The target was a DUF4160 domain-containing protein from Senegalimassilia, possibly a single domain of it, with the sequence: MGMTPIYFREGGLAFGWFSNESGEPAHVHVFKGKDRSTSAKFWLNEDGPELAHNKARLSDRELRIAYAHINANRYRLMARWLSQFGA

The starting binder was a nanobody (VHH) of 116 residues: QVQLQESGGGLVQAGGSLRLSCVASGRTLSSLYNVWFRQAPGKERKFVAAIIWGRPIYAESVKGRFTISRDNAKNTVHLQMNSLKPEDTAVYYCHSYDRRTFKSYWGKGTQVTVSS

A model of the two together, with the target as the first chain:
Amino acid sequence: MGMTPIYFREGGLAFGWFSNESGEPAHVHVFKGKDRSTSAKFWLNEDGPELAHNKARLSDRELRIAYAHINANRYRLMARWLSQFGA
Amino acid sequence: QVQLQESGGGLVQAGGSLRLSCVASGRTLSSLYNVWFRQAPGKERKFVAAIIWGRPIYAESVKGRFTISRDNAKNTVHLQMNSLKPEDTAVYYCHSYDRRTFKSYWGKGTQVTVSS
């Protein structure tokens, strides 16, 4: 079964990637609840995550929570991105 | 574009050490993400270590035993592997990722075999 690679979950948010992604700058998706069809997308930058889009319609509070978690984990997320899509 | 050549693999007893090297041509390694992966037979390729924004990052299974470093003068990335275990047996691949073009470059791999 092909699954969205989920790296971790916190507070009703899931952080990970779609199973089949095209070449792009390094990023992470934030999924709300169990819905995996849409996401909020953050670019992974040295000085902190940058919101690319919010198609999952996360609230401002949810985006701030997501930002904080992505920022705290940005090195590990970057390493995980490279392991999955650096091929 | 970028060509990568690994060396330093071999057969070693458990508890031993090996030092892998990856020499790059075509681009300076400092302008790319530098990563080591490994792949055991019949398994998917797995992350080992990377230099990310100047910081070494390691898979949990190798933390404290492996050290990644870069020699900019020789355009070479190293993986010092200490306290080797049989489960470290794999083909080790040097990988560079260009964050501007999203292109991946791979070496041909070097075999590491750790016997008990």

The site centered on a helical stretch of the target from Arg74 to Ser83. Around it lay loops bearing Gly23 to Ala26, Leu44 to Glu46, and the terminal Gly86 and Ala87. The nanobody initially met the helix with Tyr33 of CDR1, with Ile52, Trp53, Arg55 and Ile57 of CDR2, and with framework residues Phe37 and Phe47. CDR3 also touched the helix and extended to the loops on either side. Residues are numbered sequentially along each chain, not by an antibody scheme. All structures and binding outcomes described here came from computation, and none from measurement. Every swap was in the nanobody, and each mutant was built on the best design so far and compared with it.

The first mutant, p.Ser104Asn, left computed binding essentially unchanged. Ser104 in CDR3 had formed a hydrogen bond to the backbone of target Gly86, whereas asparagine rested against that residue without the bond. This suggested that the bond was dispensable, or that the new contact made up for it. The starting design was retained.

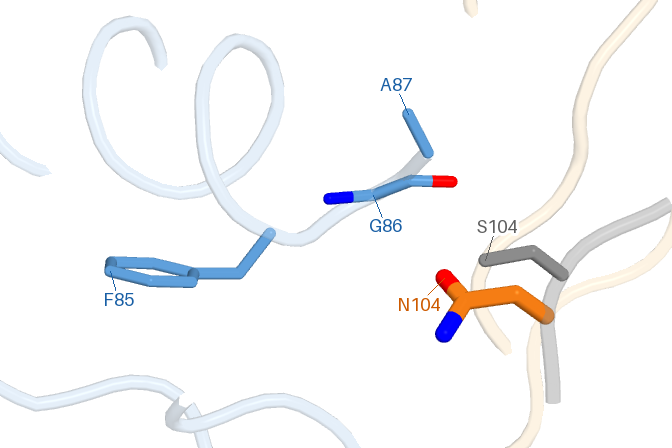
The swap p.Ser104Asn beside target Phe85, Gly86 and Ala87, with the old side chain in gray, the new one in orange and target residues in blue. Each close-up shows one of several predicted models, with close polar atoms joined by dashes; the description keeps to bonds found in a majority of the models.

The pair p.Ile57Glu + p.Ser104His was computed to be favorable. Glu57 kept the isoleucine's contact with target Tyr75 and added Ala79. His104 gave up the serine's bond to Gly86, but bonded to the backbone of target Phe85 and lay against Trp81. An imidazole ring offers both a polar group and a flat face, which may have suited a spot where exposed backbone adjoined an aromatic side chain. The gain could not be assigned to either swap alone, and both were carried forward.

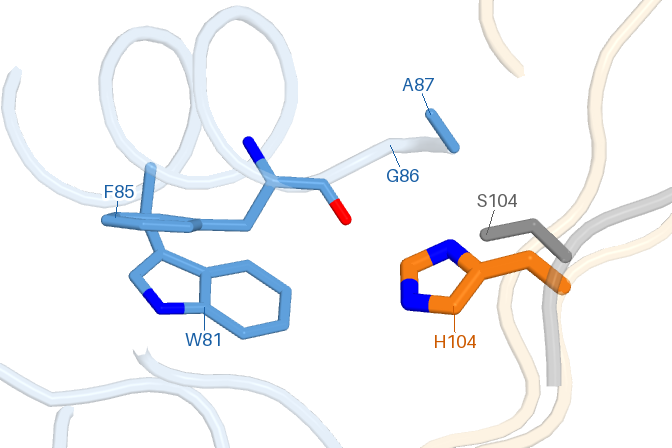
The swap p.Ser104His with target Trp81, Phe85, Gly86 and Ala87.

With p.Ile52Asn + p.Trp53His, the nanobody was far less likely to bind, by the model. Ile52 had covered target Tyr75, Met78 and Ala79, while Trp53 had bridged Arg74, Tyr75 and Met78 on the helix and the Leu44 to Glu46 loop. The mutant could not be placed reliably on the target, so its contacts were unknown. Putting more polar residues on this largely nonpolar patch plausibly removed much of the hydrophobic burial, and the pair was discarded.

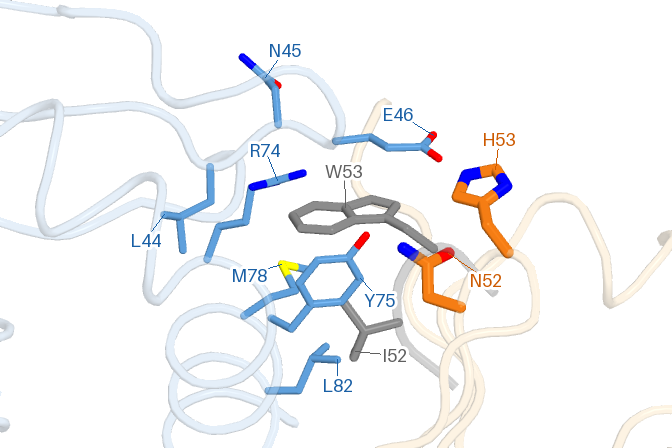
The swaps p.Ile52Asn + p.Trp53His laid onto the earlier design's pose, near target Leu44 to Glu46, Arg74, Tyr75, Met78 and Leu82.

Computed binding went up with p.Arg99Ser. Arg99 in CDR3 had only grazed target Asn45, and serine made no lasting contact. Elsewhere, both the hydrogen bond from Tyr97 to the backbone of target Glu24 and the contact of Phe102 with Glu24 disappeared. The contacts therefore did not explain the gain, although shedding a long, charged side chain with no good partner may have helped. Ser99 joined the best design so far.

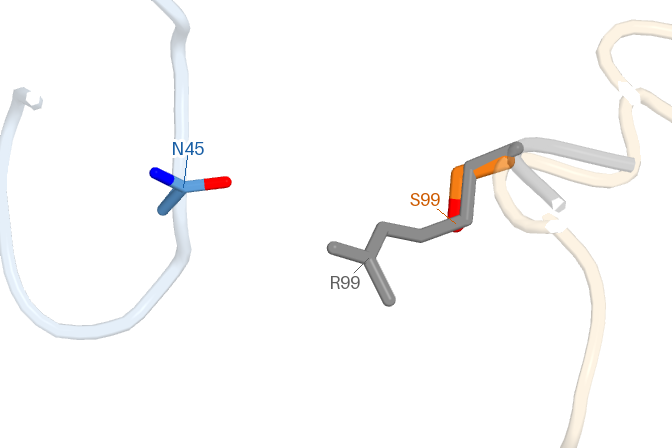
The swap p.Arg99Ser near target Asn45.

The aromatic exchanges p.Tyr33Trp + p.Trp53Phe were expected to reduce affinity. Trp33 added target Ala26 and Trp81 to the tyrosine's contacts with Met78 and Leu82. Phe53 held on to Glu46, Tyr75 and Met78 but no longer reached Leu44, Asn45 or Arg74. Nanobody residues Phe37, Ile52 and Tyr97 also lost contacts along the helix. The smaller ring at 53 may have spanned the site less well, or the larger one at 33 may have displaced its neighbors. Neither swap was kept.

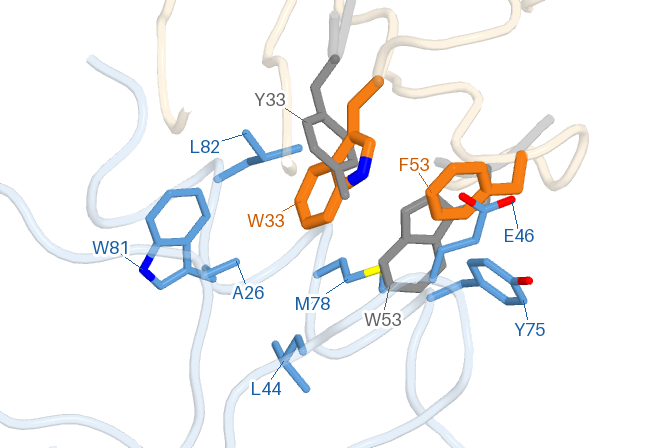
The swaps p.Tyr33Trp + p.Trp53Phe among target Ala26, Leu44, Glu46, Tyr75, Met78, Trp81 and Leu82.

The CDR3 mutant p.Tyr97Asp + p.Phe102Tyr was computed to be strongly unfavorable. Tyr97 had nestled against target Met78, Trp81 and Leu82, of which aspartate reached only Leu82. Tyr102 kept the phenylalanine's contacts with Gly23 and Pro25 and added Glu24. The likelier cause was the replacement of a broad ring with a short, charged group beside hydrophobic residues, though the two swaps were not separated. The mutant was set aside.

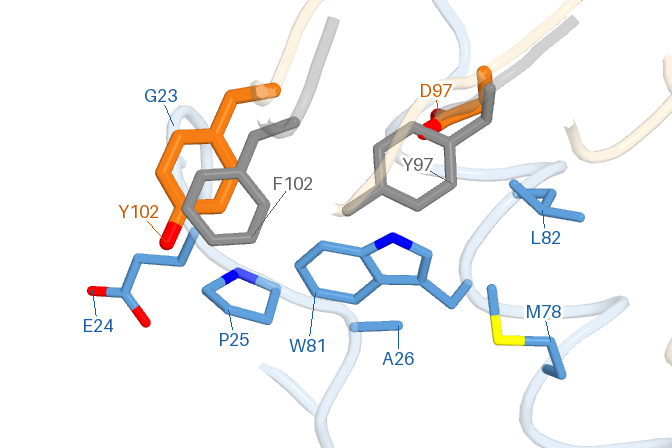
The swaps p.Tyr97Asp + p.Phe102Tyr with target Gly23 to Ala26, Met78, Trp81 and Leu82.

For p.Ile52Leu + p.Phe102Tyr + p.His104Pro, computed binding went down sharply. Leu52 touched the same helix residues as isoleucine, and Tyr102 again added target Glu24. His104, by then lying against target Trp81 and Gly86, gave way to a proline that merely brushed Gly86. Phe47 lost target Ser83 and Glu57 lost Ala79. Proline removed the aromatic face and may have distorted the end of CDR3, but any of the three swaps could have contributed, and none was adopted.

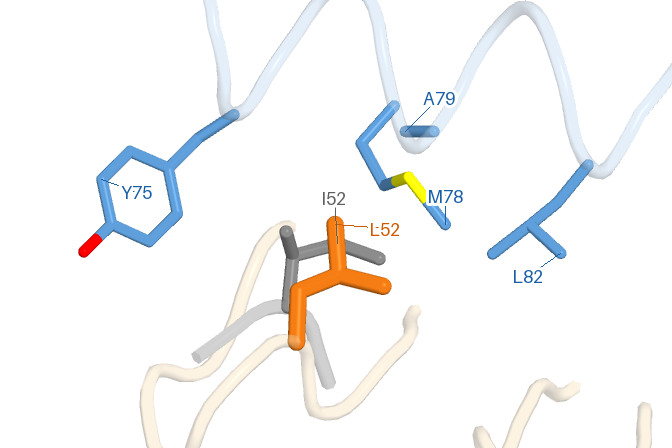
The swap p.Ile52Leu against target Tyr75, Met78, Ala79 and Leu82.

The combination p.Tyr33Pro + p.Trp53Gly + p.Arg55Tyr made the nanobody less likely to bind, by the model. Pro33 still met target Met78 and Leu82, and Tyr55 took over the arginine's contact with Tyr75. Glycine, however, reduced the wide footprint of Trp53 to a faint touch on Tyr75, which Glu57 also ceased to contact. Phe37 moved from target Ser83 to Gly86 and Ala87, and Tyr97 gained a hydrogen bond to the backbone of Ala26. These additions apparently did not repay the loss of the indole, and the best design so far stood.

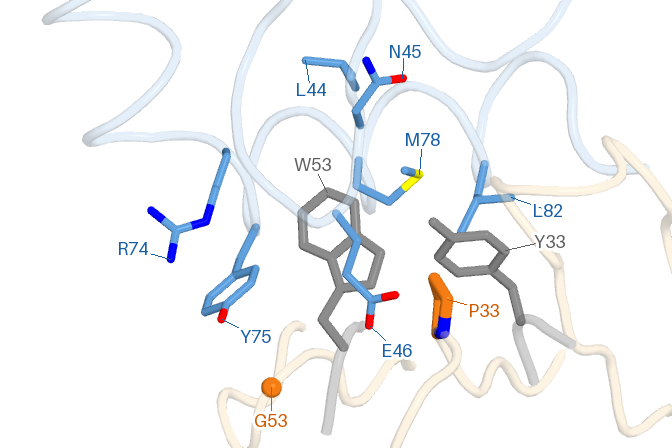
The swaps p.Tyr33Pro + p.Trp53Gly near target Leu44 to Glu46, Arg74, Tyr75, Met78 and Leu82.

A large loss of affinity was expected from p.Trp53Met + p.Arg55Tyr + p.His95Leu. Beforehand, Trp53 had linked the target's helix and loop, Arg55 had leaned on Tyr75, and His95 in CDR3 had touched Gly86. No dependable arrangement of the mutant complex emerged. Flexible methionine may have been a poor substitute for a rigid indole, but the mutant with glycine at 53 and the same Tyr55 had suffered less, so His95 may also have mattered. These swaps were dropped.

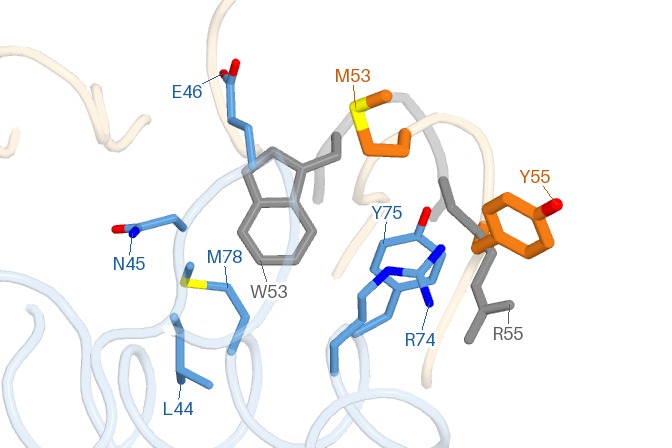
The swaps p.Trp53Met + p.Arg55Tyr with target Leu44 to Glu46, Arg74, Tyr75 and Met78.

The mutant p.Tyr33Ile + p.Pro56Thr was expected to enhance affinity. Ile33 retained target Met78 but released Leu82, which Phe37 picked up in place of Ser83. Tyr97 gained a hydrogen bond to the backbone of target Ala26, while Trp53 lost Leu44. Position 56 in CDR2 made no persistent contact as either proline or threonine. A compact side chain at 33 may have let neighboring residues settle against the target, or removing proline may have relaxed CDR2. Both swaps passed into the best design so far.

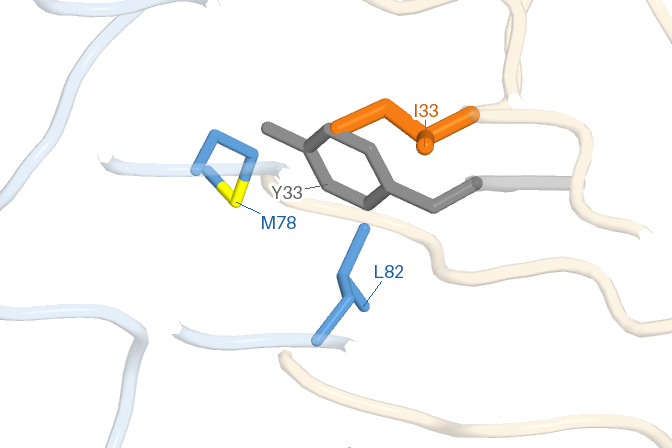
The swap p.Tyr33Ile beside target Met78 and Leu82.

Computed binding fell steeply with p.Ile33Pro + p.Tyr97Gln + p.Phe102Tyr. Pro33 only skimmed target Met78 and Leu82. Gln97 formed a hydrogen bond to Trp81 and kept Leu82, but lacked the tyrosine's nonpolar contacts with Met78 and Trp81 and its bond to Ala26. Tyr102 spread from Pro25 onto Gly23 and Glu24. Among other shifts, His104 lost target Trp81 and Glu57 lost Ala79. A new hydrogen bond thus seemed insufficient compensation for a thinner hydrophobic interface, and the mutant was not kept.

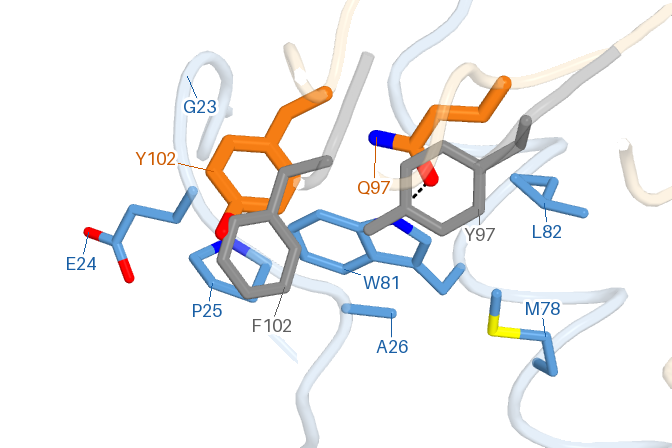
The swaps p.Tyr97Gln + p.Phe102Tyr with target Gly23 to Ala26, Met78, Trp81 and Leu82.

The CDR2 pair p.Ile52Leu + p.Arg55Met was computed to be highly unfavorable. Leu52 preserved the contacts with target Tyr75, Met78 and Ala79, and Met55 stayed on Tyr75. Tyr97 lost its bond to target Ala26, and framework Trp106 gained Gly86. Such modest changes did not readily account for so large a drop. The branching of isoleucine or the charge of arginine may have mattered in ways the contacts did not show, and both residues stayed in place.

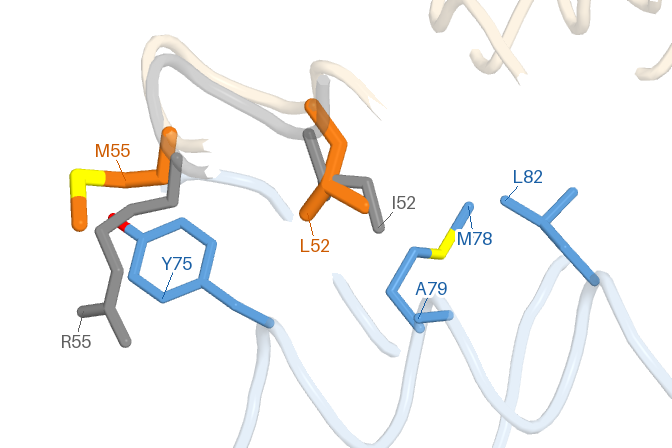
The swaps p.Ile52Leu + p.Arg55Met against target Tyr75, Met78, Ala79 and Leu82.

The single swap p.Tyr58Leu was computed to be roughly neutral. Neither residue at this CDR2 position engaged the target consistently, which fitted the lack of effect. Tyr58 was retained.

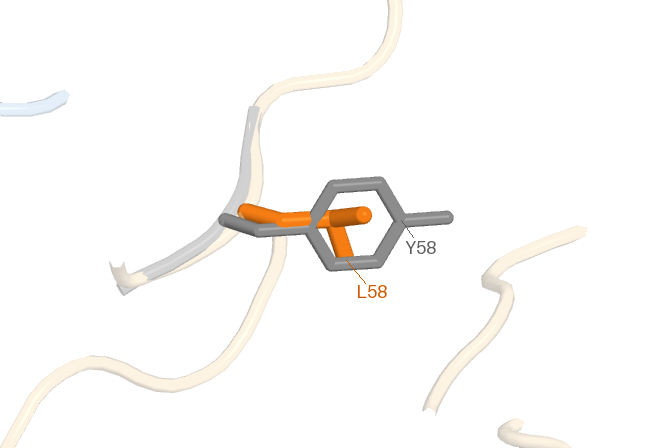
The swap p.Tyr58Leu, with no target residue close enough to be drawn.

By the model, p.Ile33Leu + p.Tyr97Asn left the nanobody much less likely to bind. Leu33 met target Met78 as isoleucine had. Asn97 kept only Leu82, forfeiting Met78, Trp81 and the bond to Ala26. His104 also came away from target Trp81, although Trp53 regained Leu44. Together with the aspartate and glutamine mutants, this suggested that a smaller polar residue could not stand in for the ring at 97. Both swaps were rejected.

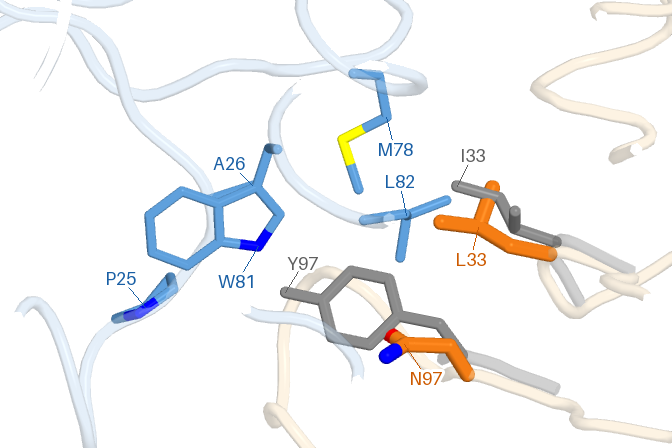
The swaps p.Ile33Leu + p.Tyr97Asn near target Pro25, Ala26, Met78, Trp81 and Leu82.

With p.Glu57Trp + p.Phe102Leu, computed binding went down. Glu57 had by then been touching target Tyr75, Arg76 and Ala79. Tryptophan lost Tyr75 and, though still beside Arg76, had no negative charge to complement it. Leu102 added target Glu24 to Pro25, Trp53 regained Leu44, and Tyr97 lost its bond to Ala26. Extra hydrophobic bulk at 57 may have been less useful than a carboxylate, and the pair was not carried forward.

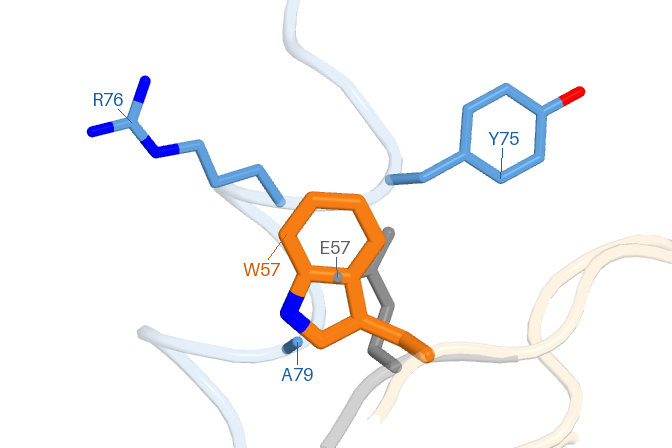
The swap p.Glu57Trp with target Tyr75, Arg76 and Ala79.

The CDR3 combination p.Ser99Pro + p.Phe102Asp + p.Lys103Glu was computed to be favorable. Pro99 reached target Met78, which serine had not, while Asp102 remained against Pro25. Position 103 stayed clear of the target as both lysine and glutamate. Phe37 traded target Leu82 for Ala87, Trp53 recovered Leu44, and His104 lost Gly86. Proline may have stiffened the loop while adding nonpolar contact, and the more negative charge may also have played a part. Their shares could not be separated, and all three swaps were kept.

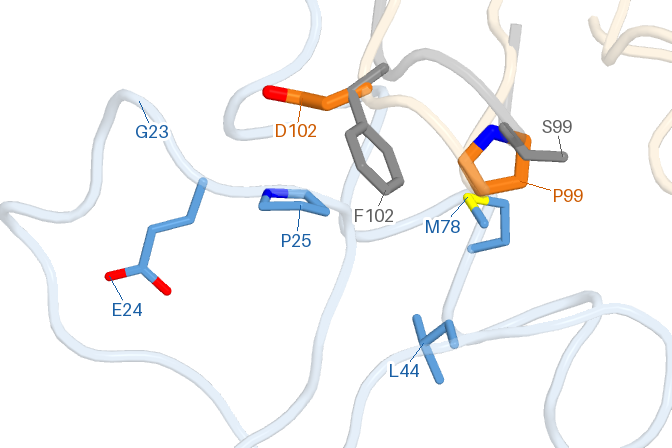
The swaps p.Ser99Pro + p.Phe102Asp near target Gly23 to Pro25, Leu44 and Met78.

This mutant was the best design overall, with a confidently predicted interface and computed binding far above that of the start. It carried p.Tyr33Ile + p.Pro56Thr + p.Ile57Glu + p.Arg99Pro + p.Phe102Asp + p.Lys103Glu + p.Ser104His, giving the sequence: QVQLQESGGGLVQAGGSLRLSCVASGRTLSSLINVWFRQAPGKERKFVAAIIWGRTEYAESVKGRFTISRDNAKNTVHLQMNSLKPEDTAVYYCHSYDPRTDEHYWGKGTQVTVSS

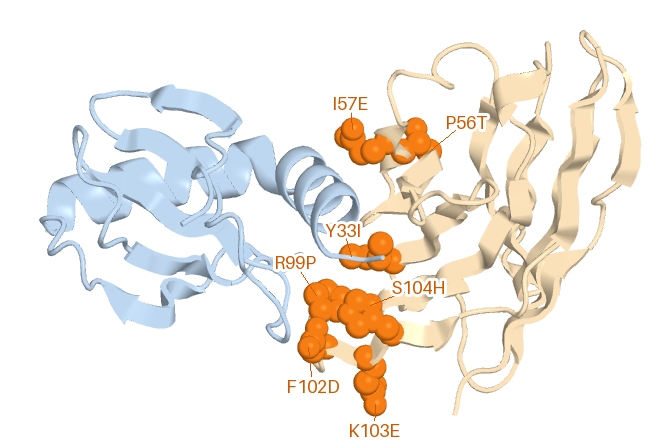
The whole final complex, with the target in pale blue, the nanobody in pale orange and side chains that differ from the start as orange spheres.

Overall, the predictions favored close nonpolar coverage of the target helix, especially around Met78, which nanobody residues Ile33, Ile52, Trp53, Tyr97 and Pro99 surrounded. They favored a large indole at 53 to span the helix and the Leu44 to Glu46 loop, isoleucine at 52, and tyrosine at 97 to cover Met78, Trp81 and Leu82 while bonding to the backbone of Ala26. Every mutant that altered one of these three positions had lower computed binding, though always in company with other swaps. Around that core, the preferred design had a compact aliphatic residue at 33, arginine at 55 on target Tyr75, glutamate at 57 near Arg76, and histidine at 104 against Trp81. Framework residues Phe37, Arg45, Phe47 and Trp106 covered the end of the helix and the target's tail.

The predictions argued against smaller or more polar replacements in the core, and against arginine at 99, the only residue whose removal was shown on its own to help. Leucine at 52, proline at 33 and tyrosine at 102 appeared only in mutants computed to bind less well, whereas aspartate at 102 was accommodated. Added bulk or contacts did not reliably raise predicted affinity, and the model favored designs that kept the hydrophobic center of the interface intact.